The site on this HEAT repeat protein from Catellatospora posed a mixed chemical problem. Its helices presented a largely hydrophobic face bordered by charged and polar side chains, so a binder had to cover the greasy part without stranding those groups away from water.

Target sequence: MLYGPARSPLPQERRIAIFCTLHLLRQGQVEDTFALAEILAGDDHLMLASTTGGMLREAGKTDRARLLDYLDRNAATAPRVLLRAAIEHLEPEQRRHYLAFGR

Starting design, a 90-residue minibinder: GLSWKEKKKKLLKNYRKKFSPDVVKFVEEFVNSFRPQASIVFEALDKGKSKEEIVKLLKEKGGNYSDDFFKEMTEIIMIGFSEDDNSLLN

A model of the two together, with the target as the first chain:
């Protein structure tokens, strides 16, 4: 599996897996962050969901279209803490749009 | 205290005791890329600073990252310097 730690039964391994892609985001490389966020999209562990959302927010600074595509597919079912973090820097209209998913 | 290389070696040695090789590799790549921030955390831990104090130092000196990211950086590094393995394995 390409992303074994993201599927670990240990929440701390799952969290480390996505958070440690931050150095790739600094280099403009978003692929691993979005791939791991997809694996973790339904993971309702509170701290991990918050980390995933923050990483999506940062990856979206480089690739907004991919962030919006992720949100289109996942906002209705994702934990609300993930969603709130991921949309933090979107325009108010877009934030309201995604917050309404699954309501 | 210990040099950058010695601190990093200790961090990774402790990580290998607790986590899979892939996680150890992720943490090594992360720490190398964030050496200025990791150095702040290493030095502050040597001085007995709390997590909250370390996050404040990172906010002052560690660049333009969110408070949550500085907190997570600190927590990840602190795992590698805890002698209480039982509190960090879950």
């Amino acid at each position: 599996m390409l992303y074994g730690p993201a599927r670990s039964p240990l929440p701390q391994e799952r969290r480390i897996a996505i958070f440690c892609t931050l150095h790739l985001l600094r280099q403009g490389q978003v692929e691993d962050t979005f791939a791991l966020a997809e694996i973790l999209a339904g993971d309702d562990h509170l701290m991990l969901a918050s980390t995933t959302g923050g990483m999506l927010r940062e990856a979206g600074k480089t690739d907004r279209a991919r962030l919006l595509d992720y949100l289109d597919r996942n906002a209705a079912t994702a934990p609300r803490v993930l969603l709130r973090a991921a949309i933090e820097h979107l325009e108010p209209e877009q934030r309201r749009h995604y917050l309404a998913f699954g309501r | 205290g210990l040099s950058w290389k010695e601190k990093k070696k200790k961090l990774l040695k402790n990580y290998r005791k607790k986590f899979s090789p892939d996680v150890v590799k992720f943490v090594e790549e992360f720490v190398n890329s964030f050496r200025p921030q990791a150095s702040i955390v290493f030095e502050a831990l040597d001085k007995g600073k709390s997590k909250e104090e370390i996050v404040k130092l990172l906010k002052e000196k560690g660049g333009n990252y969110s408070d949550d990211f500085f907190k997570e950086m600190t927590e990840i590094i602190m795992i590698g310097f805890s002698e209480d393995d039982n509190s960090l394995l879950n």

The binder's second helix and the loops around it ran along the target's Pro5, Glu13, Ile16, Ala17, Cys20, Leu22, His23 and Arg26. Its fifth helix crossed the target's Phe19 and reached Arg15, Thr51 and the stretch from Gly54 to Glu58. A script chose the swaps, making each on the running best. Every structure and outcome here came from computation, and none from experiment.

## Variant 1: E72D

With E72D, the predicted interface was about as good as that of the running best, at this point the starting design. In the binder's fifth helix, Glu72 had formed a salt bridge with the target's Arg15, hydrogen-bonded to its Thr51 and leaned on its Phe19. Aspartate, one carbon shorter, preserved all three, which probably explained the tie. The swap was not kept.

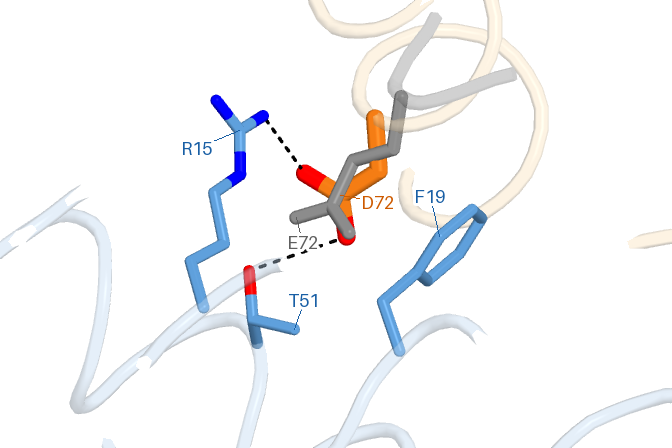
E72D beside the target's Arg15, Phe19 and Thr51, with the old side chain gray, the new one orange and target residues blue. The close-ups each come from a single predicted structure, whose polar contacts are dashed; the text follows the consensus of the predictions, so the two can differ.

## Variant 2: F26V and F30L

Computationally, the binder carrying F26V and F30L bound far less favorably than the running best. Both positions lay in the second helix. Phe26 had covered the target's Pro5 and Ala17, whereas valine met Leu2 and Cys20. Leu30 held the target's Phe19 and Cys20 but lost Leu22. Removing two rings at once may have left the hydrophobic face underfilled, though neither swap could be blamed individually. Both were dropped.

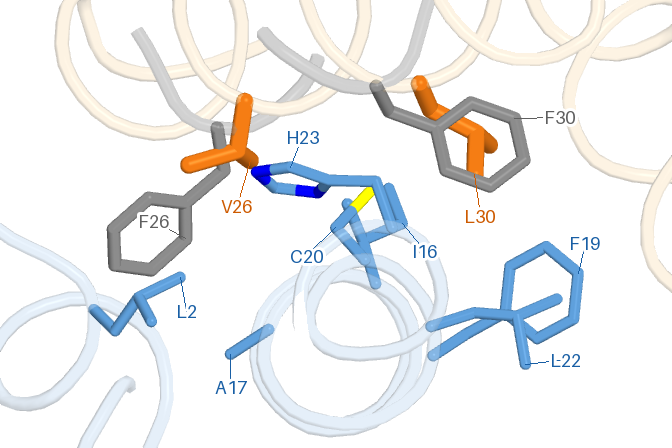
F26V and F30L with the target's Leu2, Ala17, Phe19, Cys20 and Leu22.

## Variant 3: S33P and Y65F

For the S33P and Y65F variant, we'd expect binding to be much weaker than the running best's. Ser33, ending the second helix, had touched the target's His23 and made a backbone hydrogen bond to Arg26, while Tyr65, in a loop, rested on the target's Leu22. The variant could not be placed reliably, so there were no new contacts to read. Proline could have distorted the backbone, or the tyrosine hydroxyl could have been missed. Neither swap was retained.

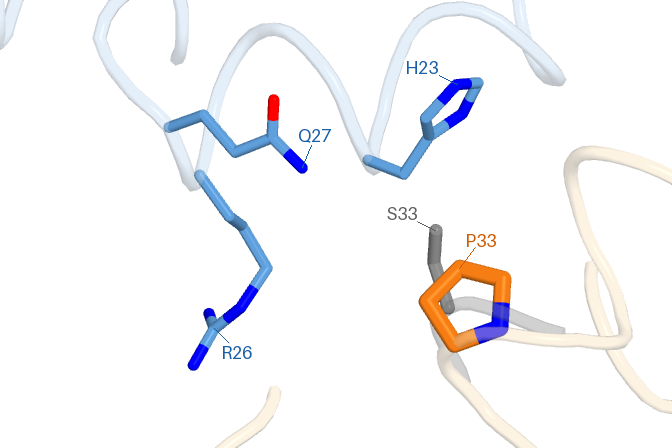
S33P near the target's His23, Arg26 and Gln27.

## Variant 4: F26L

The modelled interface for F26L was better than that of the running best. Leucine stayed on the target's Pro5 and exchanged Ala17 for Leu2. The binder's Val27 also reached the target's Ile16, and its Tyr65 hydrogen-bonded to Arg26, although its Phe30 slipped off Leu22. A smaller hydrophobic side chain may have let the helix settle more comfortably. This became the running best.

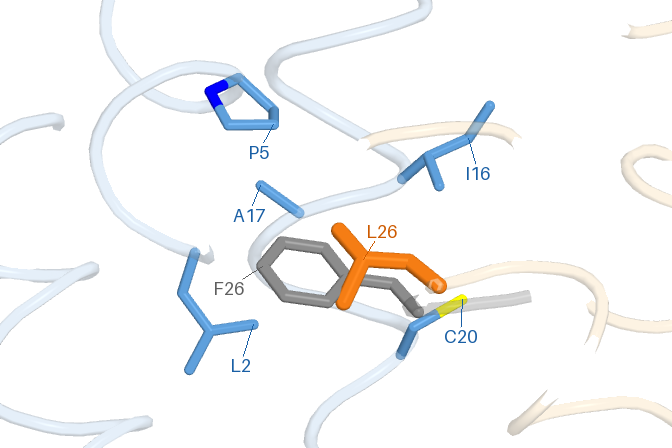
F26L among the target's Leu2, Pro5, Ile16, Ala17 and Cys20.

## Variant 5: L89F

The binder carrying L89F was computed to bind comparably to the running best. Leu89, in the C-terminal tail, had only grazed the target's Gln12. The ring lay against both Gln12 and Arg15, but the binder's Ile76 left the target's Ile16 and the Tyr65 hydrogen bond disappeared. Gains and losses may have cancelled, and leucine stayed.

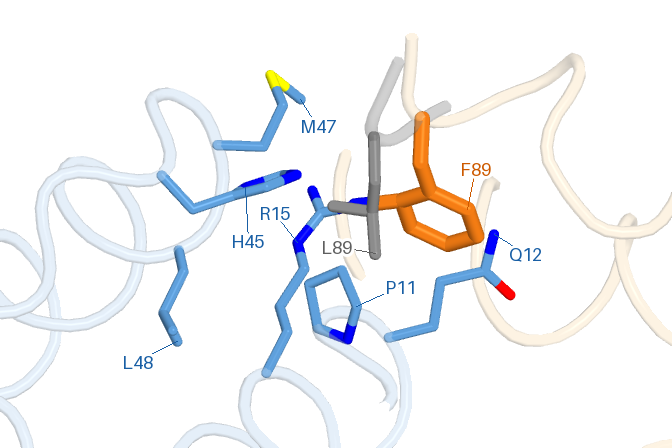
L89F near the target's Gln12, Arg15 and His45.

## Variant 6: F19Y and V23W

With F19Y and V23W together, we'd expect far weaker binding than the running best's. The binder's Phe19, in the loop before the second helix, had rested on the target's Gln12 and Glu13. Its Val23 had nestled among the target's Pro5, Glu13 and Ile16. No trustworthy pose emerged. An indole might simply not fit a space suited to valine, but this pair alone could not establish that. Both swaps were discarded.

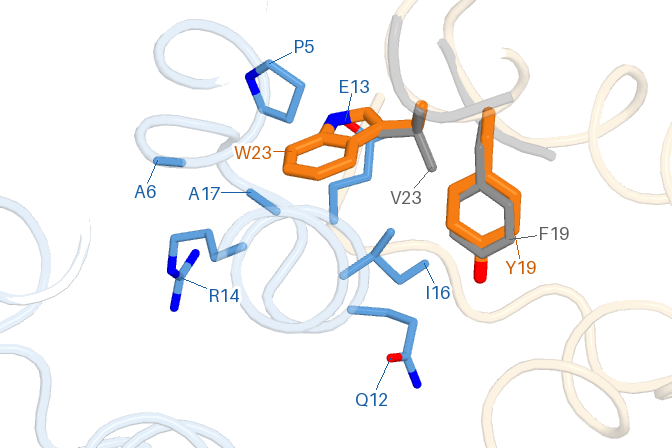
V23W and F19Y laid onto the earlier design's pose, near the target's Pro5, Gln12, Glu13 and Ile16.

## Variant 7: F19Y

For F19Y alone, the predicted interface roughly equalled that of the running best. Tyrosine maintained the contacts with the target's Gln12 and Glu13 and added Leu10. The hydroxyl seemed harmless, which pointed to tryptophan as the main trouble in the previous pair. The running best was unchanged.

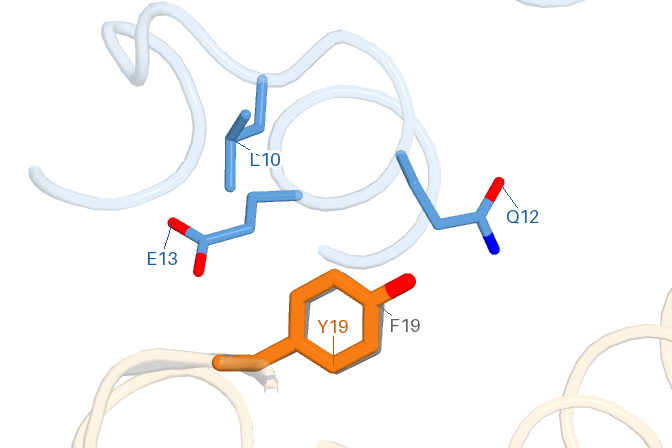
F19Y with the target's Leu10, Gln12 and Glu13.

## Variant 8: K25V

In the computation, the binder carrying K25V bound about as well as the running best. Neither lysine nor valine at this second-helix position held a lasting contact with the target, so losing the charge presumably changed little at the interface. Lysine stayed.

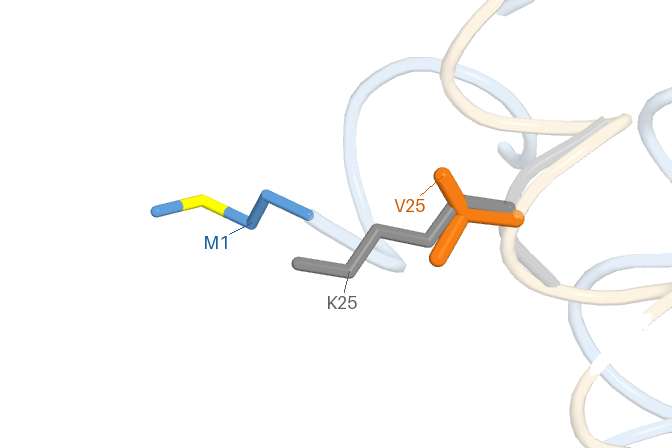
K25V near the target's Met1.

## Variant 9: L89S

For the L89S variant, we'd expect binding on par with the running best's. Serine gave up the tail's glancing contact with the target's Gln12. With a larger and a smaller side chain both making no clear difference, position 89 looked peripheral. The swap was left behind.

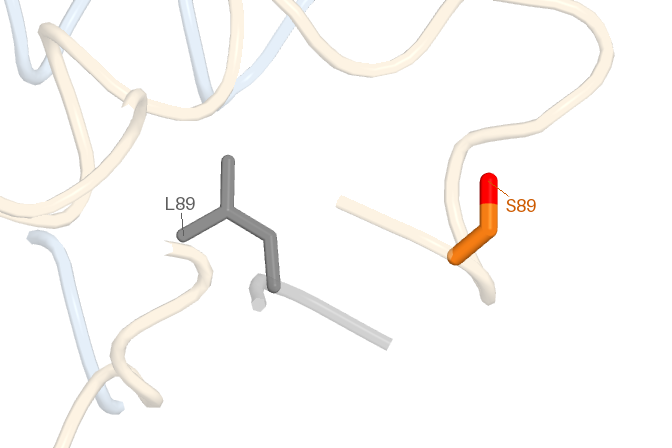
L89S, with the old binder laid onto the new pose and no target residue close enough to draw.

## Variant 10: F19E

The predicted interface for F19E was far worse than that of the running best, and the model found no dependable pose. The swap removed the ring that had lain on the target's Gln12 and Glu13 and introduced a carboxylate near that glutamate. Since tyrosine had been tolerated, lost aromatic packing, charge repulsion or both were plausible causes. Phenylalanine stayed.

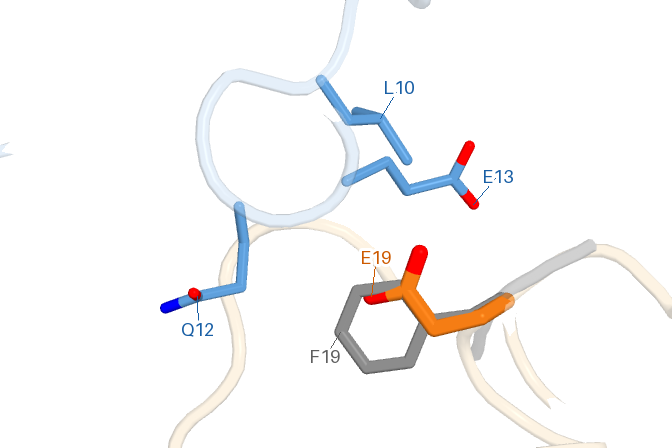
F19E laid onto the earlier design's pose, beside the target's Leu10, Gln12 and Glu13.

## Variant 11: D68K and N90H

Computationally, the binder carrying D68K and N90H bound unfavorably compared with the running best. Asp68, in the fifth helix, had formed a salt bridge with the target's Arg57, whereas lysine hydrogen-bonded to the target's Ser50. At the C-terminus, histidine lost Asn90's faint touch on the target's His45. A positive charge near Arg57 seemed the likelier culprit, but the swaps were not separated. Neither was kept.

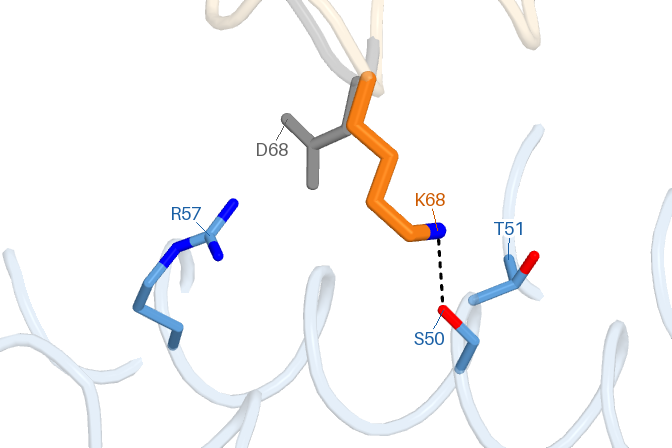
D68K with the target's Ser50, Thr51 and Arg57.

## Variant 12: S20D

We'd expect the S20D variant to bind about as strongly as the running best. This loop position hydrogen-bonded to the target's Glu13 through its backbone, which aspartate did just as serine had. The salt bridge from the binder's Asp68 to the target's Arg57 also vanished without evident cost, suggesting it was dispensable. Serine remained.

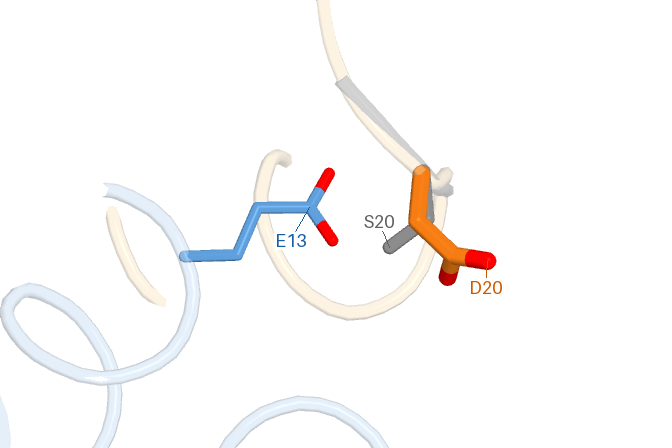
S20D beside the target's Glu13.

## Variant 13: E72M

With E72M, the modelled interface was much poorer than that of the running best. Methionine still lay against the target's Arg15 and Phe19, but the salt bridge to Arg15 and the hydrogen bond to Thr51 were gone. The binder's Ile79 also left the target's Gln12. Covering polar groups without offering them a partner was probably costly, and the swap was rejected.

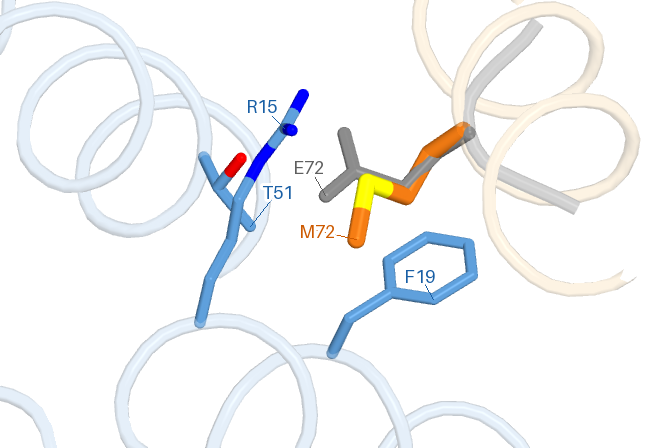
E72M with the target's Arg15, Phe19 and Thr51.

## Variant 14: D22S

The binder carrying D22S was predicted to bind similarly to the running best. Early in the second helix, serine touched the target's Pro5 as aspartate had, so the charge seemed unnecessary. The binder's Tyr65 and Asp68 lost their bonds to the target's Arg26 and Arg57, again with no clear penalty. Aspartate stayed.

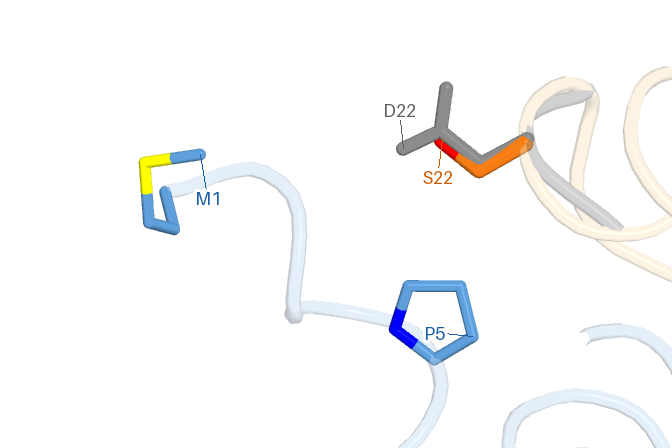
D22S near the target's Met1 and Pro5.

## Variant 15: E72L

For the E72L variant, we'd expect binding to be far weaker than the running best's. Leucine touched the same target residues as glutamate, Arg15, Phe19 and Thr51, yet could form neither a salt bridge nor a side-chain hydrogen bond. As with methionine, greasy contact apparently could not replace polar pairing. It was dropped.

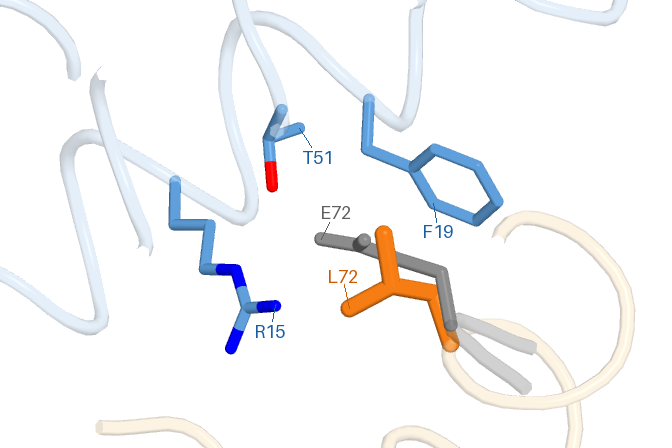
E72L against the target's Arg15, Phe19 and Thr51.

## Variant 16: E72S

The predicted interface for E72S was about level with that of the running best. Serine lost the target's Thr51 but stayed on its Phe19 and replaced the salt bridge to Arg15 with a hydrogen bond. Across the swaps at this position, the common requirement seemed to be a polar partner for Arg15, charged or not. Glutamate was retained.

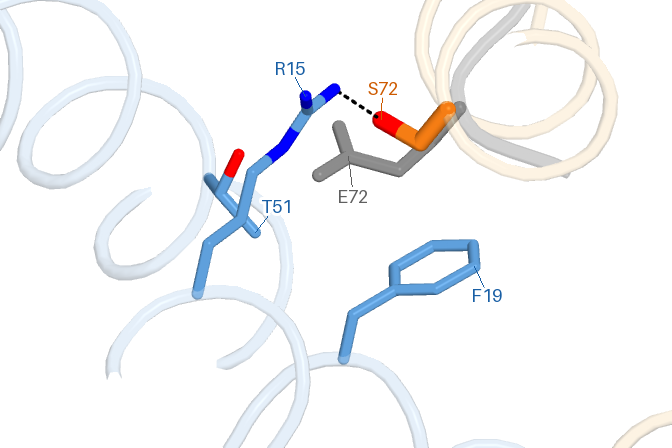
E72S beside the target's Arg15, Phe19 and Thr51.

## Variant 17: F69M

Computationally, the binder carrying F69M bound more favorably than the running best. From the fifth helix, methionine touched the same target residues as the ring had: Phe19, Leu22, Gly54, Met55 and Glu58. The binder's Leu26 meanwhile picked up the target's Ala17 and Cys20. A flexible thioether may have followed the pocket's shape better, though the contacts alone did not explain the gain. This became the running best, carrying F26L with it.

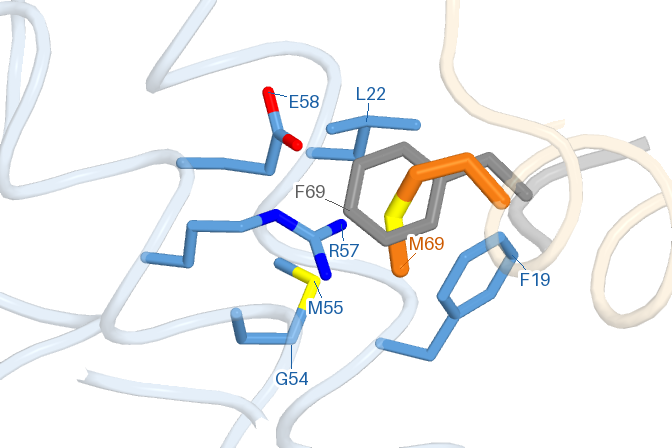
F69M among the target's Phe19, Leu22, Gly54, Met55 and Glu58.

## Variant 18: E29P and E75D

For the E29P and E75D variant, we'd expect stronger binding than the running best's. Glu29, in the second helix, had made no persistent contact, whereas proline rested on the target's His23. In the fifth helix, Asp75 preserved Glu75's salt bridge to the target's Arg15 and also packed against it. The binder's Asp22 and Lys25 reached the target's Leu2, hinting at a small shift in seating. The credit could not be divided, and both swaps were carried forward.

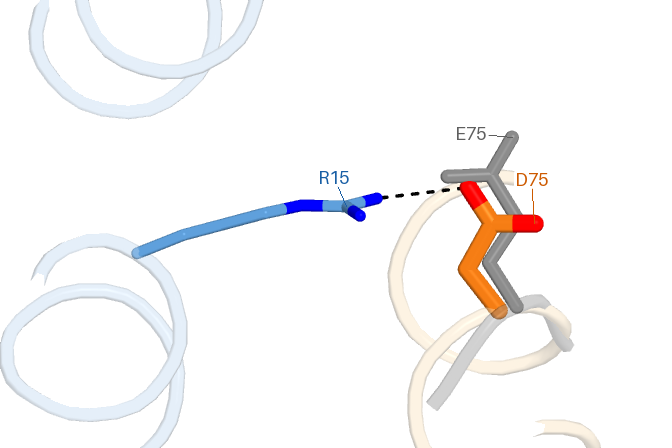
E75D beside the target's Arg15.

## What the target wanted

The best design overall combined F26L, E29P, F69M and E75D. It was predicted to bind far better than the start, with a confidently modelled interface.

Final sequence: GLSWKEKKKKLLKNYRKKFSPDVVKLVEPFVNSFRPQASIVFEALDKGKSKEEIVKLLKEKGGNYSDDMFKEMTDIIMIGFSEDDNSLLN

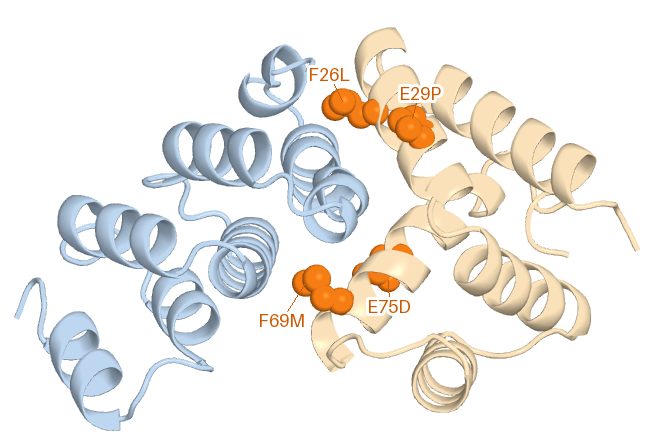
The whole final complex, with the target pale blue, the binder pale orange and the side chains that differ from the start as orange spheres.

The predictions favored a hydrophobic core with flexible aliphatic side chains at two binder positions: leucine at 26, over the target's Pro5 and Ala17, and methionine at 69, between its Phe19, Leu22 and Met55. They favored an aromatic ring at binder position 19, a compact valine at 23, and a polar side chain at 72 able to bond to the target's Arg15. The binder's Phe30 and Phe34 covered the target's Leu22, and Ser33 bonded to Arg26, but none was tested alone. Pro29 and Asp75 were favored as a pair, while positions 20, 22, 25 and 89 tolerated the swaps tried.

The predictions argued against methionine or leucine at 72, glutamate at 19 and, probably, tryptophan at 23. They also disfavored F26V with F30L, S33P with Y65F and, less severely, D68K with N90H, although the responsible swap in each pair remained uncertain.